# Side-chain swaps in a nanobody designed against HypA

The target is the hydrogenase maturation factor HypA from Fastidiosibacteraceae.

Target sequence: MHEFSLCQSVITIVLDKAKSMGYEAQAVRQIELGVGQLAGVDIESMRFWFPVAAKDTPLVQSILNIAIKPAWAHCLTCTHDYQLSRFYDACPKCQSHDKEILTGQDMLVEKIEFVTSE

Starting nanobody, numbered sequentially: QVQLVESGGGSVQAGGSLRLSCAASGNTFSIYAMGWFRQAPGKEREGVAALIVGDGSTYYADSVKGRFTVSLDNAKNTVYLQMNSLKPEDTALYYCAARLSSGTKRFLRPPIYDYWGQGTQVTVSA

Here is the predicted structure of the unmutated complex.
């Protein structure tokens, strides 16, 4: 259910973006969705629910592509920026757990591909 | 995808001025922030200035505050860096970068940026 609601949100965002760009909604062919490593999103569930959510919308024929985006933290002890796969991963330089997450907690529509004419 | 092209670099004497431009093209509808970074030989890339597209908020490294100004021309999808009172230590390759998502306040940290330009050289002679 969480991922179904996320799919509905993705569809709304894509439709709004397509309209603002001057494209017909049915011209949307492919959607590139970036999902942060720490976003708490089940990728396979997103893939399952997307066609269900898109069924009665202009995006019914569109393809959802998902890319996982690395998470990065800023160590508050030694100021090192580092990648992490789990929220509790420690700074590799000083082993501190005191950190601020810089990126990798969000989900974002990164690209919309439209049908091109020859 | 977003493509970023920097221009406006060159050589100038200390105390001079330069204006860098960064033109953004492609899927620019999702750009949340634009940043300027620089890298001198043998040093790590460092943040110089950043701008939030939606509200125009700006951020500056302490070393450039009062001398550099970042601005945006939404109509041209172009961000500028006005560099005044240039010093030899400002010599570096300057990069433009774009961040697509919100969620951080540390806009001068390189890992938050999703797209990068190839850079434009700025050389400041004594």
């Amino acid at each position: 259910m969480h991922e179904f609601s996320l799919c509905q949100s993705v569809i709304t965002i894509v439709l709004d973006k397509a309209k603002s760009m001057g494209y017909e909604a049915q011209a949307v062919r492919q959607i590139e969705l970036g999902v942060g490593q720490l976003a708490g999103v089940d990728i396979e569930s997103m893939r399952f629910w997307f066609p269900v959510a898109a069924k009665d919308t202009p995006l019914v024929q569109s393809i959802l592509n998902i890319a996982i985006k690395p998470a990065w933290a800023h160590c508050l002890t030694c100021t090192h920026d580092y990648q992490l796969s789990r929220f509790y991963d420690a700074c590799p330089k000083c082993q501190s757990h005191d950190k601020e997450i810089l990126t990798g907690q969000d989900m974002l529509v990164e690209k919309i591909e439209f049908v091109t004419s020859e | 995808q977003v493509q970023l092209v920097e221009s406006g670099g060159g050589s100038v004497q200390a105390g001079g001025s330069l204006r860098l431009s960064c033109a953004a093209s492609g899927n620019t509808f999702s750009i949340y922030a634009m940043g300027w970074f620089r890298q001198a030989p043998g040093k790590e890339r460092e943040g110089v200035a950043a701008l939030i597209v939606g509200d125009g908020s700006t951020y500056y490294a302490d070393s450039v505050k009062g001398r550099f100004t970042v601005s945006l021309d939404n109509a041209k999808n172009t961000v500028y860096l006005q560099m005044n009172s240039l010093k030899p230590e400002d010599t570096a390759l300057y990069y433009c970068a774009a961040r697509l998502s919100s969620g951080t306040k540390r806009f001068l940290r390189p890992p938050i940026y999703d797209y990068w330009g190839q850079g434009t050289q700025v050389t400041v002679s004594a």

All structures and outcomes here are computed predictions, untested by experiment.

## S102L/R109L

The S102L/R109L mutant is predicted to bind far more weakly than the starting sequence. In CDR3, Ser102 only grazes the target's Asp106, while Arg109 lies against the target's His74 and Leu102 and forms a salt bridge with its Asp81. The mutant has no reliable pose. Leucine cannot replace that charge pair, a plausible cause, though either swap could be responsible.

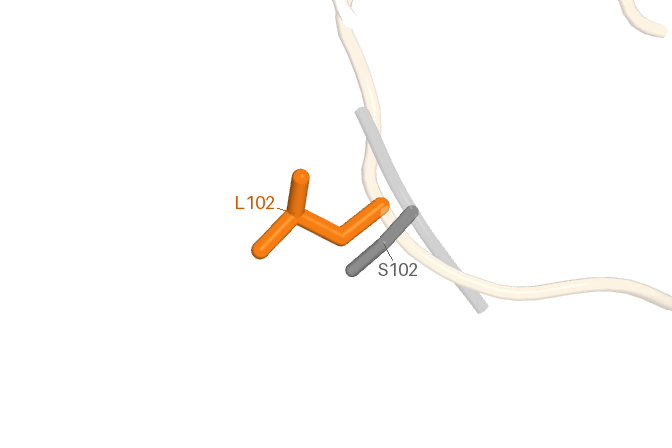
S102L laid onto the parent's pose, with the old side chain gray, the new one orange, and no target residue (blue in these close-ups) near enough to draw. Each close-up shows one of several predicted models, with close polar atoms joined by dashes; the description keeps to bonds found in a majority of the models.

## S30R/I112V

With S30R/I112V, the binder likely ranks above the parent sequence. Position 30, in CDR1, makes no steady contact as serine or arginine, and the smaller Val112 in CDR3 still rests on the target's Leu102. Elsewhere, the binder's Thr104 gains a hydrogen bond to target Glu100 and its Pro111 reaches target Leu102, while its Leu100 leaves target Leu108. Neither swap can be credited alone, and both are carried forward.

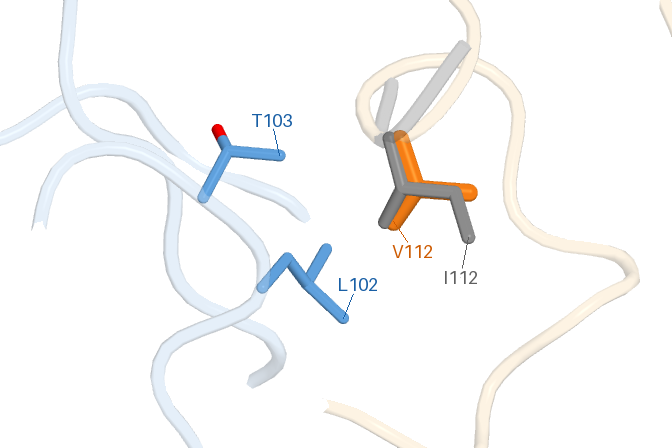
I112V beside the target's Leu102 and Thr103.

## L100F/P111E

Predicted affinity for the L100F/P111E mutant drops sharply. In the parent's CDR3, Leu100 leans on the target's Glu110, and Pro111 sits against the target's Trp72, Asp81 and Leu102. No dependable pose emerges for the mutant. The bulk of phenylalanine, or a glutamate placed near an aspartate, could account for this.

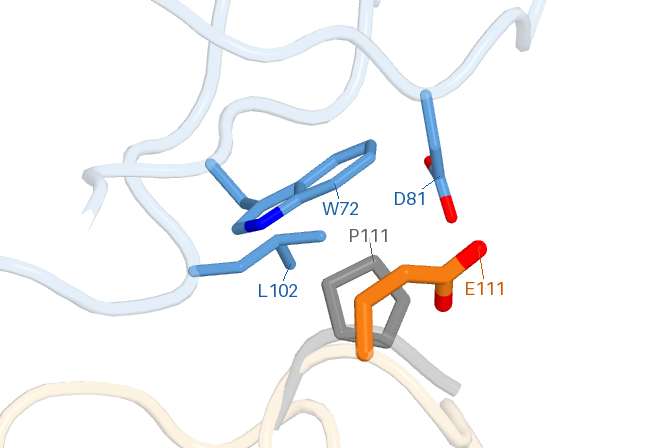
P111E with the target's Trp72, Asp81 and Leu102.

## P111N

Modelled binding with P111N worsens greatly, and the complex has no well-defined arrangement. Proline offers a nonpolar ring to the target's Trp72 and Leu102 and restricts its own backbone. The polar, more flexible asparagine does neither, so the swap probably costs both packing and loop shape.

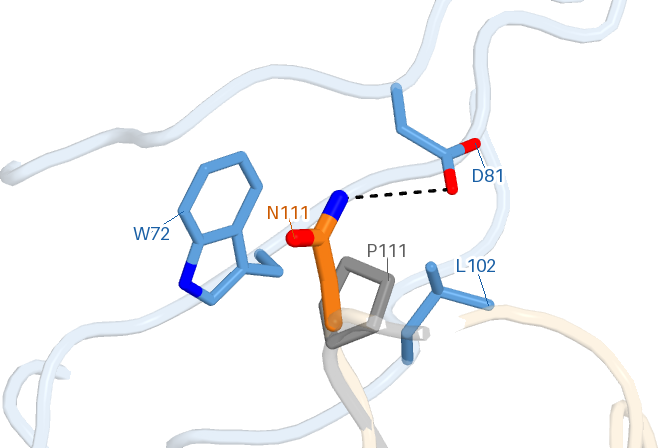
P111N with the target's Trp72, Asp81 and Leu102.

## V53I/V112I

As far as binding the target goes, V53I/V112I is predicted to be beneficial. Position 53, in CDR2, has no steady contact before or after, and the restored Ile112 meets the target's Leu102 as valine does.

The binder's Thr28 now lies against the target's Lys111 and Ile112 and hydrogen-bonds to the latter's backbone, while the binder's Thr104 gives up its bond to target Glu100 and its packing with target Leu102. The new CDR1 attachment may explain the gain, but how the swaps bring it about is unclear. The parent sequence now carries S30R and V53I.

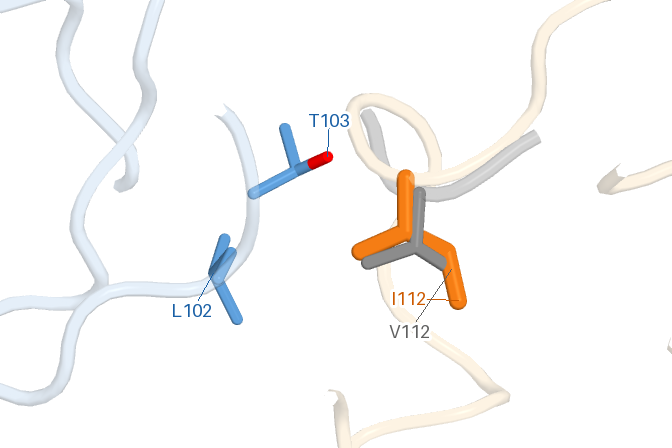
V112I beside the target's Leu102 and Thr103.

## T104R/R106N

The T104R/R106N mutant is expected to bind much more weakly than the parent sequence. In CDR3, Thr104 hydrogen-bonds to the backbone of the target's Leu102, and Arg106 stretches across the target's His74, Leu102 and Glu100, forming a salt bridge with the last. The mutant cannot be placed with confidence. Asparagine lacks arginine's reach and charge, and the new arginine at 104 evidently fails to compensate, or does harm itself.

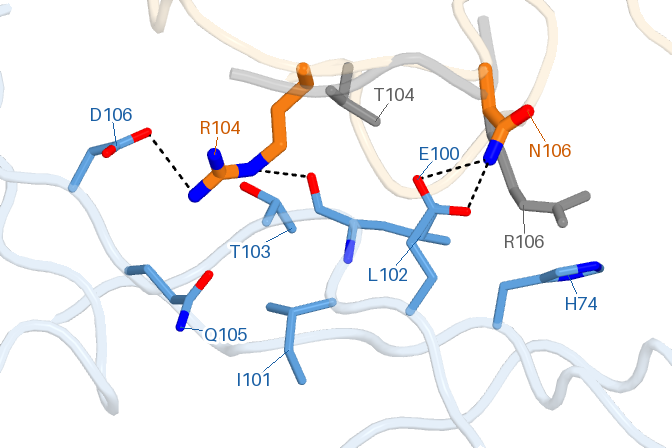
T104R/R106N with target residues including His74, Glu100 and Leu102.

## L100I

With L100I, the binder likely ranks far below the parent sequence. The binder's Leu100 rests on target Glu110, whereas isoleucine only brushes target Leu108. The binder's Thr104 regains target Glu100 and Leu102, but its Thr28 loses the hold on target Lys111 and Ile112. Since these side chains are isomers, shape seems to matter here more than hydrophobicity.

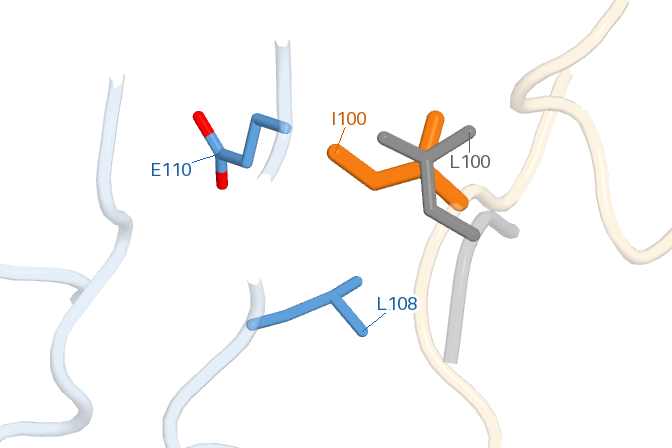
L100I with the target's Leu108 and Glu110.

## L100M/T104Q

Predicted affinity for the L100M/T104Q mutant falls steeply. The binder's Gln104 keeps the backbone hydrogen bond to target Leu102 and adds packing there. Its Met100, however, leaves target Glu110 and merely skims Leu108. In CDR1, Thr28 loses target Lys111 and its backbone bond to target Ile112, and Phe29 loses target Ile13. The resemblance to L100I points to position 100, without clearing the glutamine.

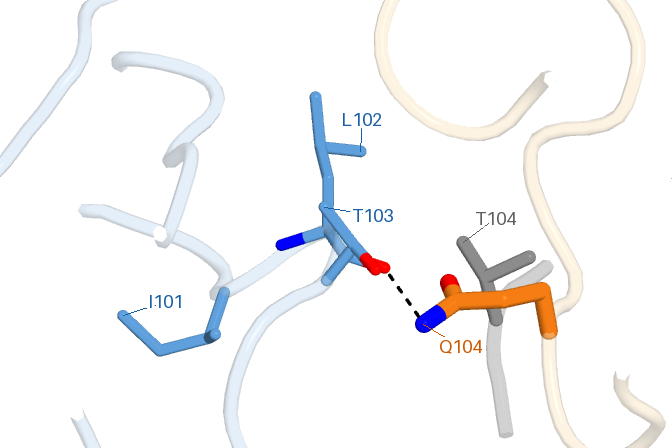
T104Q with the target's Ile101, Leu102 and Thr103.

## P111E

Computed binding with P111E worsens severely. Proline's contacts with the target's Trp72, Asp81 and Leu102 give way to an unresolved pose. Beyond the loss of the ring, repulsion between glutamate and the target's Asp81 is a likely factor. This swap alone could thus account for the L100F/P111E result.

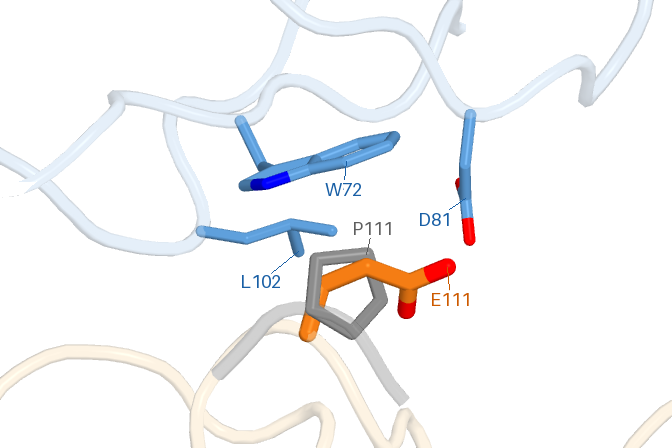
P111E on its own, near the target's Trp72, Asp81 and Leu102.

## R99G/S102T

For binding the target, R99G/S102T is predicted to be detrimental. Glycine removes the hydrogen bond from CDR3's Arg99 to target Thr103, although the binder's Ser101 takes up that partner. The binder's Thr102 grazes target Asp106 just as serine does. Its Thr104 trades the backbone bond to target Leu102 for packing there and a bond to target Glu100, and its Thr28 stops packing against target Ile112. The more flexible glycine may loosen the loop, but its effect is not isolated.

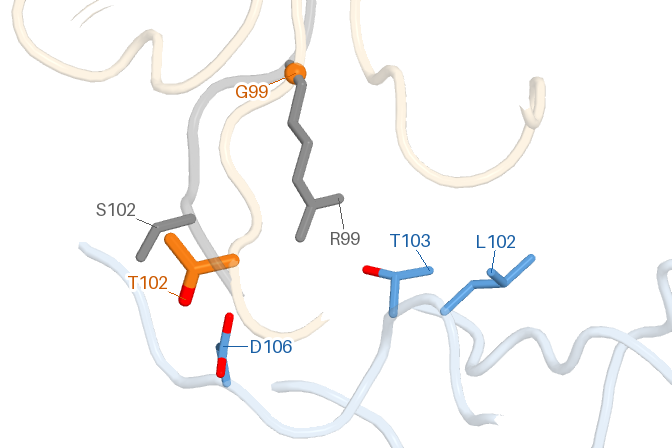
R99G/S102T with the target's Leu102, Thr103 and Asp106.

## F29L/I112T

The F29L/I112T mutant binds far more weakly than the parent sequence in the prediction. CDR1's Phe29 spans the target's helical Ile13 and Lys17 and its strand residues Val109, Glu110 and Ile112. Leucine picks up target Lys111 but misses both isoleucines, and neighboring Thr28 loses its hold. The binder's Thr112 still meets target Leu102, with a more polar side chain. Each swap plausibly gives up hydrophobic burial.

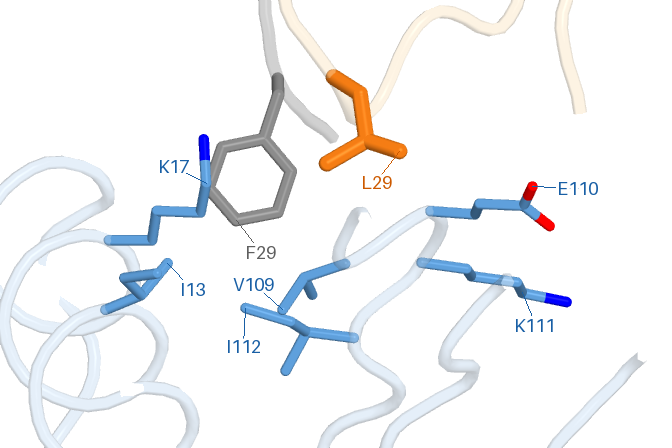
F29L among the target's Ile13, Lys17 and Val109 through Ile112.

## P111Y

With P111Y, the binder likely ranks far below the parent sequence. Tyrosine keeps proline's contacts with the target's Trp72, Asp81 and Leu102 and even hydrogen-bonds to Asp81. The binder's Asn27 reaches target Met21 and its Ser101 bonds to target Asp106, but its Thr28 lets go of target Lys111 and Ile112. The local contacts do not explain the loss; a larger ring on a freer backbone may shift the whole binder.

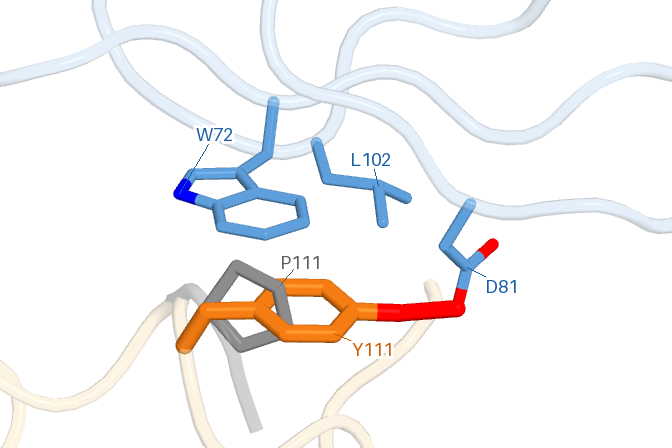
P111Y with the target's Trp72, Asp81 and Leu102.

## R30S/P110L

Predicted affinity for the R30S/P110L mutant goes down. The binder's Arg30 has no steady partner, and serine only brushes target Val109 and Glu110. In CDR3, leucine loses Pro110's faint contact with target Asp81. The binder's Thr28 again detaches, with Asn27 meeting target Lys111 instead. Such slight contacts at the swapped positions suggest an indirect effect, perhaps on loop shape.

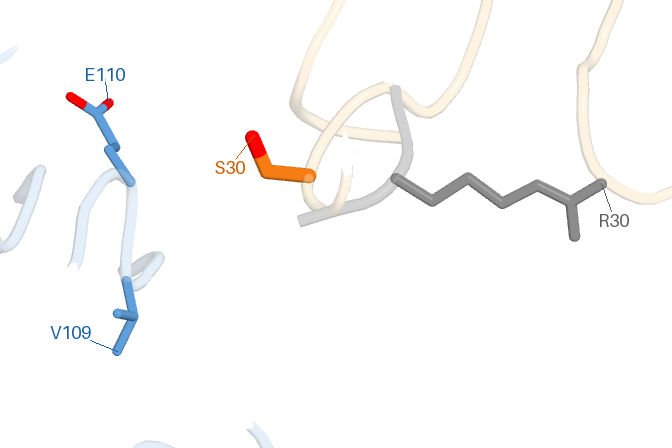
R30S near the target's Val109 and Glu110.

## F29N/G103F

Modelled binding with F29N/G103F worsens drastically. The small, polar Asn29 retains none of phenylalanine's contacts with the target's helix and strand, and Thr28 comes away too. Position 103, in CDR3, has no steady partner as glycine or phenylalanine. The vacated hydrophobic patch is the likelier cause, although replacing glycine could also strain the loop.

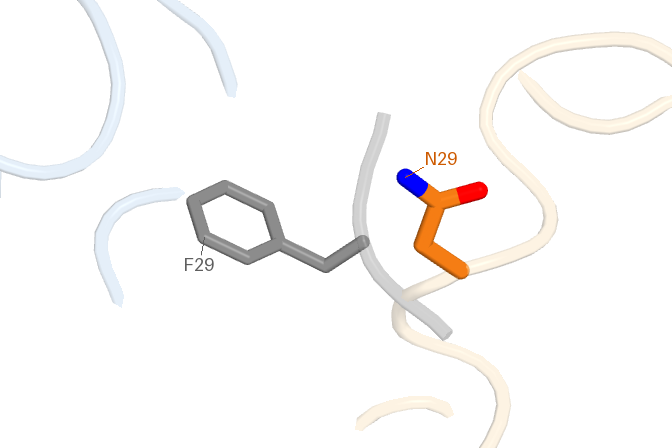
F29N with the parent laid onto the mutant's pose, and no target residue near enough to draw.

## P111A

As far as binding goes, P111A is expected to be detrimental, though less so than the other swaps at this position. Alanine still touches the target's Trp72 but falls short of its Asp81 and Leu102, and the binder's Thr104 loses its backbone bond to that leucine. A small nonpolar residue seems to be the closest stand-in for proline among those tried.

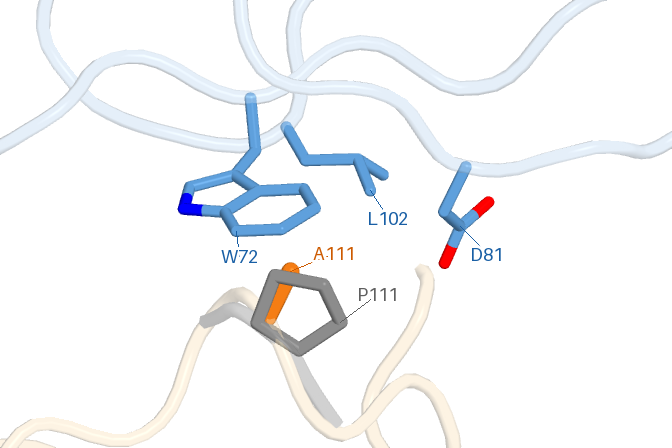
P111A with the target's Trp72, Asp81 and Leu102.

## S101Y

The S101Y mutant is predicted to bind more strongly than the parent sequence. In CDR3, Ser101 touches only the target's Leu108. Tyrosine keeps that contact, extends to the target's Lys69, Asp106 and Glu110, and hydrogen-bonds to Glu110 and the backbone of Gly34. A broad ring with a polar tip appears well suited to this mixed surface.

The binder's Asp114 also escapes a like-charge approach to target Glu110. Its Thr104 exchanges the backbone bond to target Leu102 for packing there and a bond to target Glu100, while its Arg99 loses target Thr103. The swap is kept.

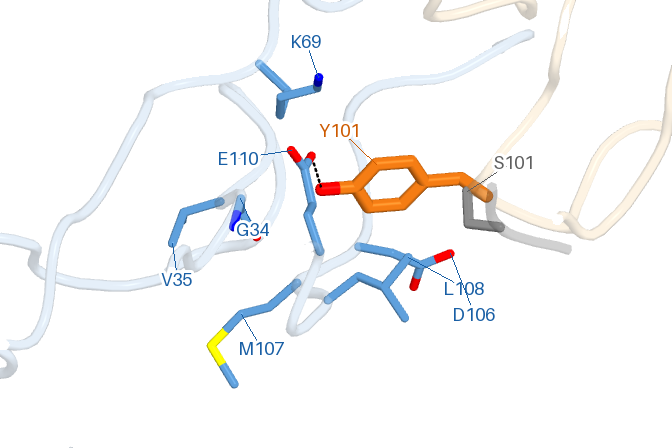
S101Y among target residues including Gly34, Lys69, Asp106, Leu108 and Glu110.

## What HypA asks of a binder

The best design carries S30R/V53I/S101Y and is predicted to bind far better than the starting nanobody, with a confidently modelled interface.

Final sequence: QVQLVESGGGSVQAGGSLRLSCAASGNTFRIYAMGWFRQAPGKEREGVAALIIGDGSTYYADSVKGRFTVSLDNAKNTVYLQMNSLKPEDTALYYCAARLYSGTKRFLRPPIYDYWGQGTQVTVSA

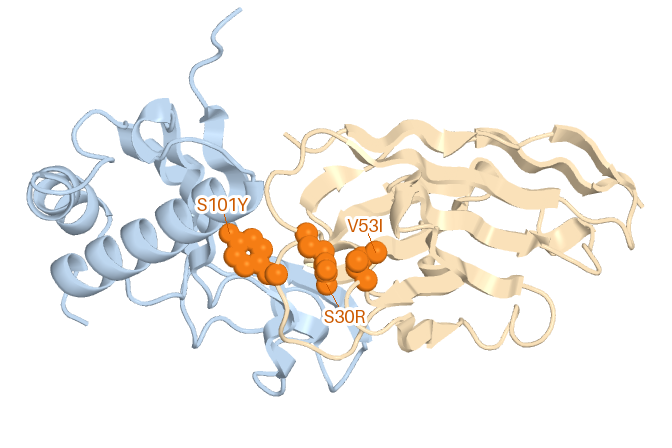
The final complex, with the target pale blue, the binder pale orange and side chains that differ from the start as orange spheres.

The predictions favor a binder that grips with both CDR1 and CDR3. In CDR1, they favor a large aromatic at 29 between the target's helix and strand, with Thr28 bonded to the backbone of target Ile112. That bond disappears in many lower-ranked mutants, even when the swap lies in another loop.

In CDR3, the favored residues are leucine at 100, tyrosine at 101, proline at 111 and a branched nonpolar residue at 112 against target Leu102. Charges are complementary: the binder's Arg106, Arg109 and Asp114 pair with the target's Glu100, Asp81 and Lys69, respectively. The evidence for Phe29, position 112 and these arginines comes from paired swaps and is less direct, while Asp114 is never varied.

The predictions argue against reshaping Leu100, removing the paired arginines, shrinking Phe29 or replacing Pro111, especially with a polar, acidic or bulky residue. An added hydrogen bond appears to help only when the rest of the interface stays seated.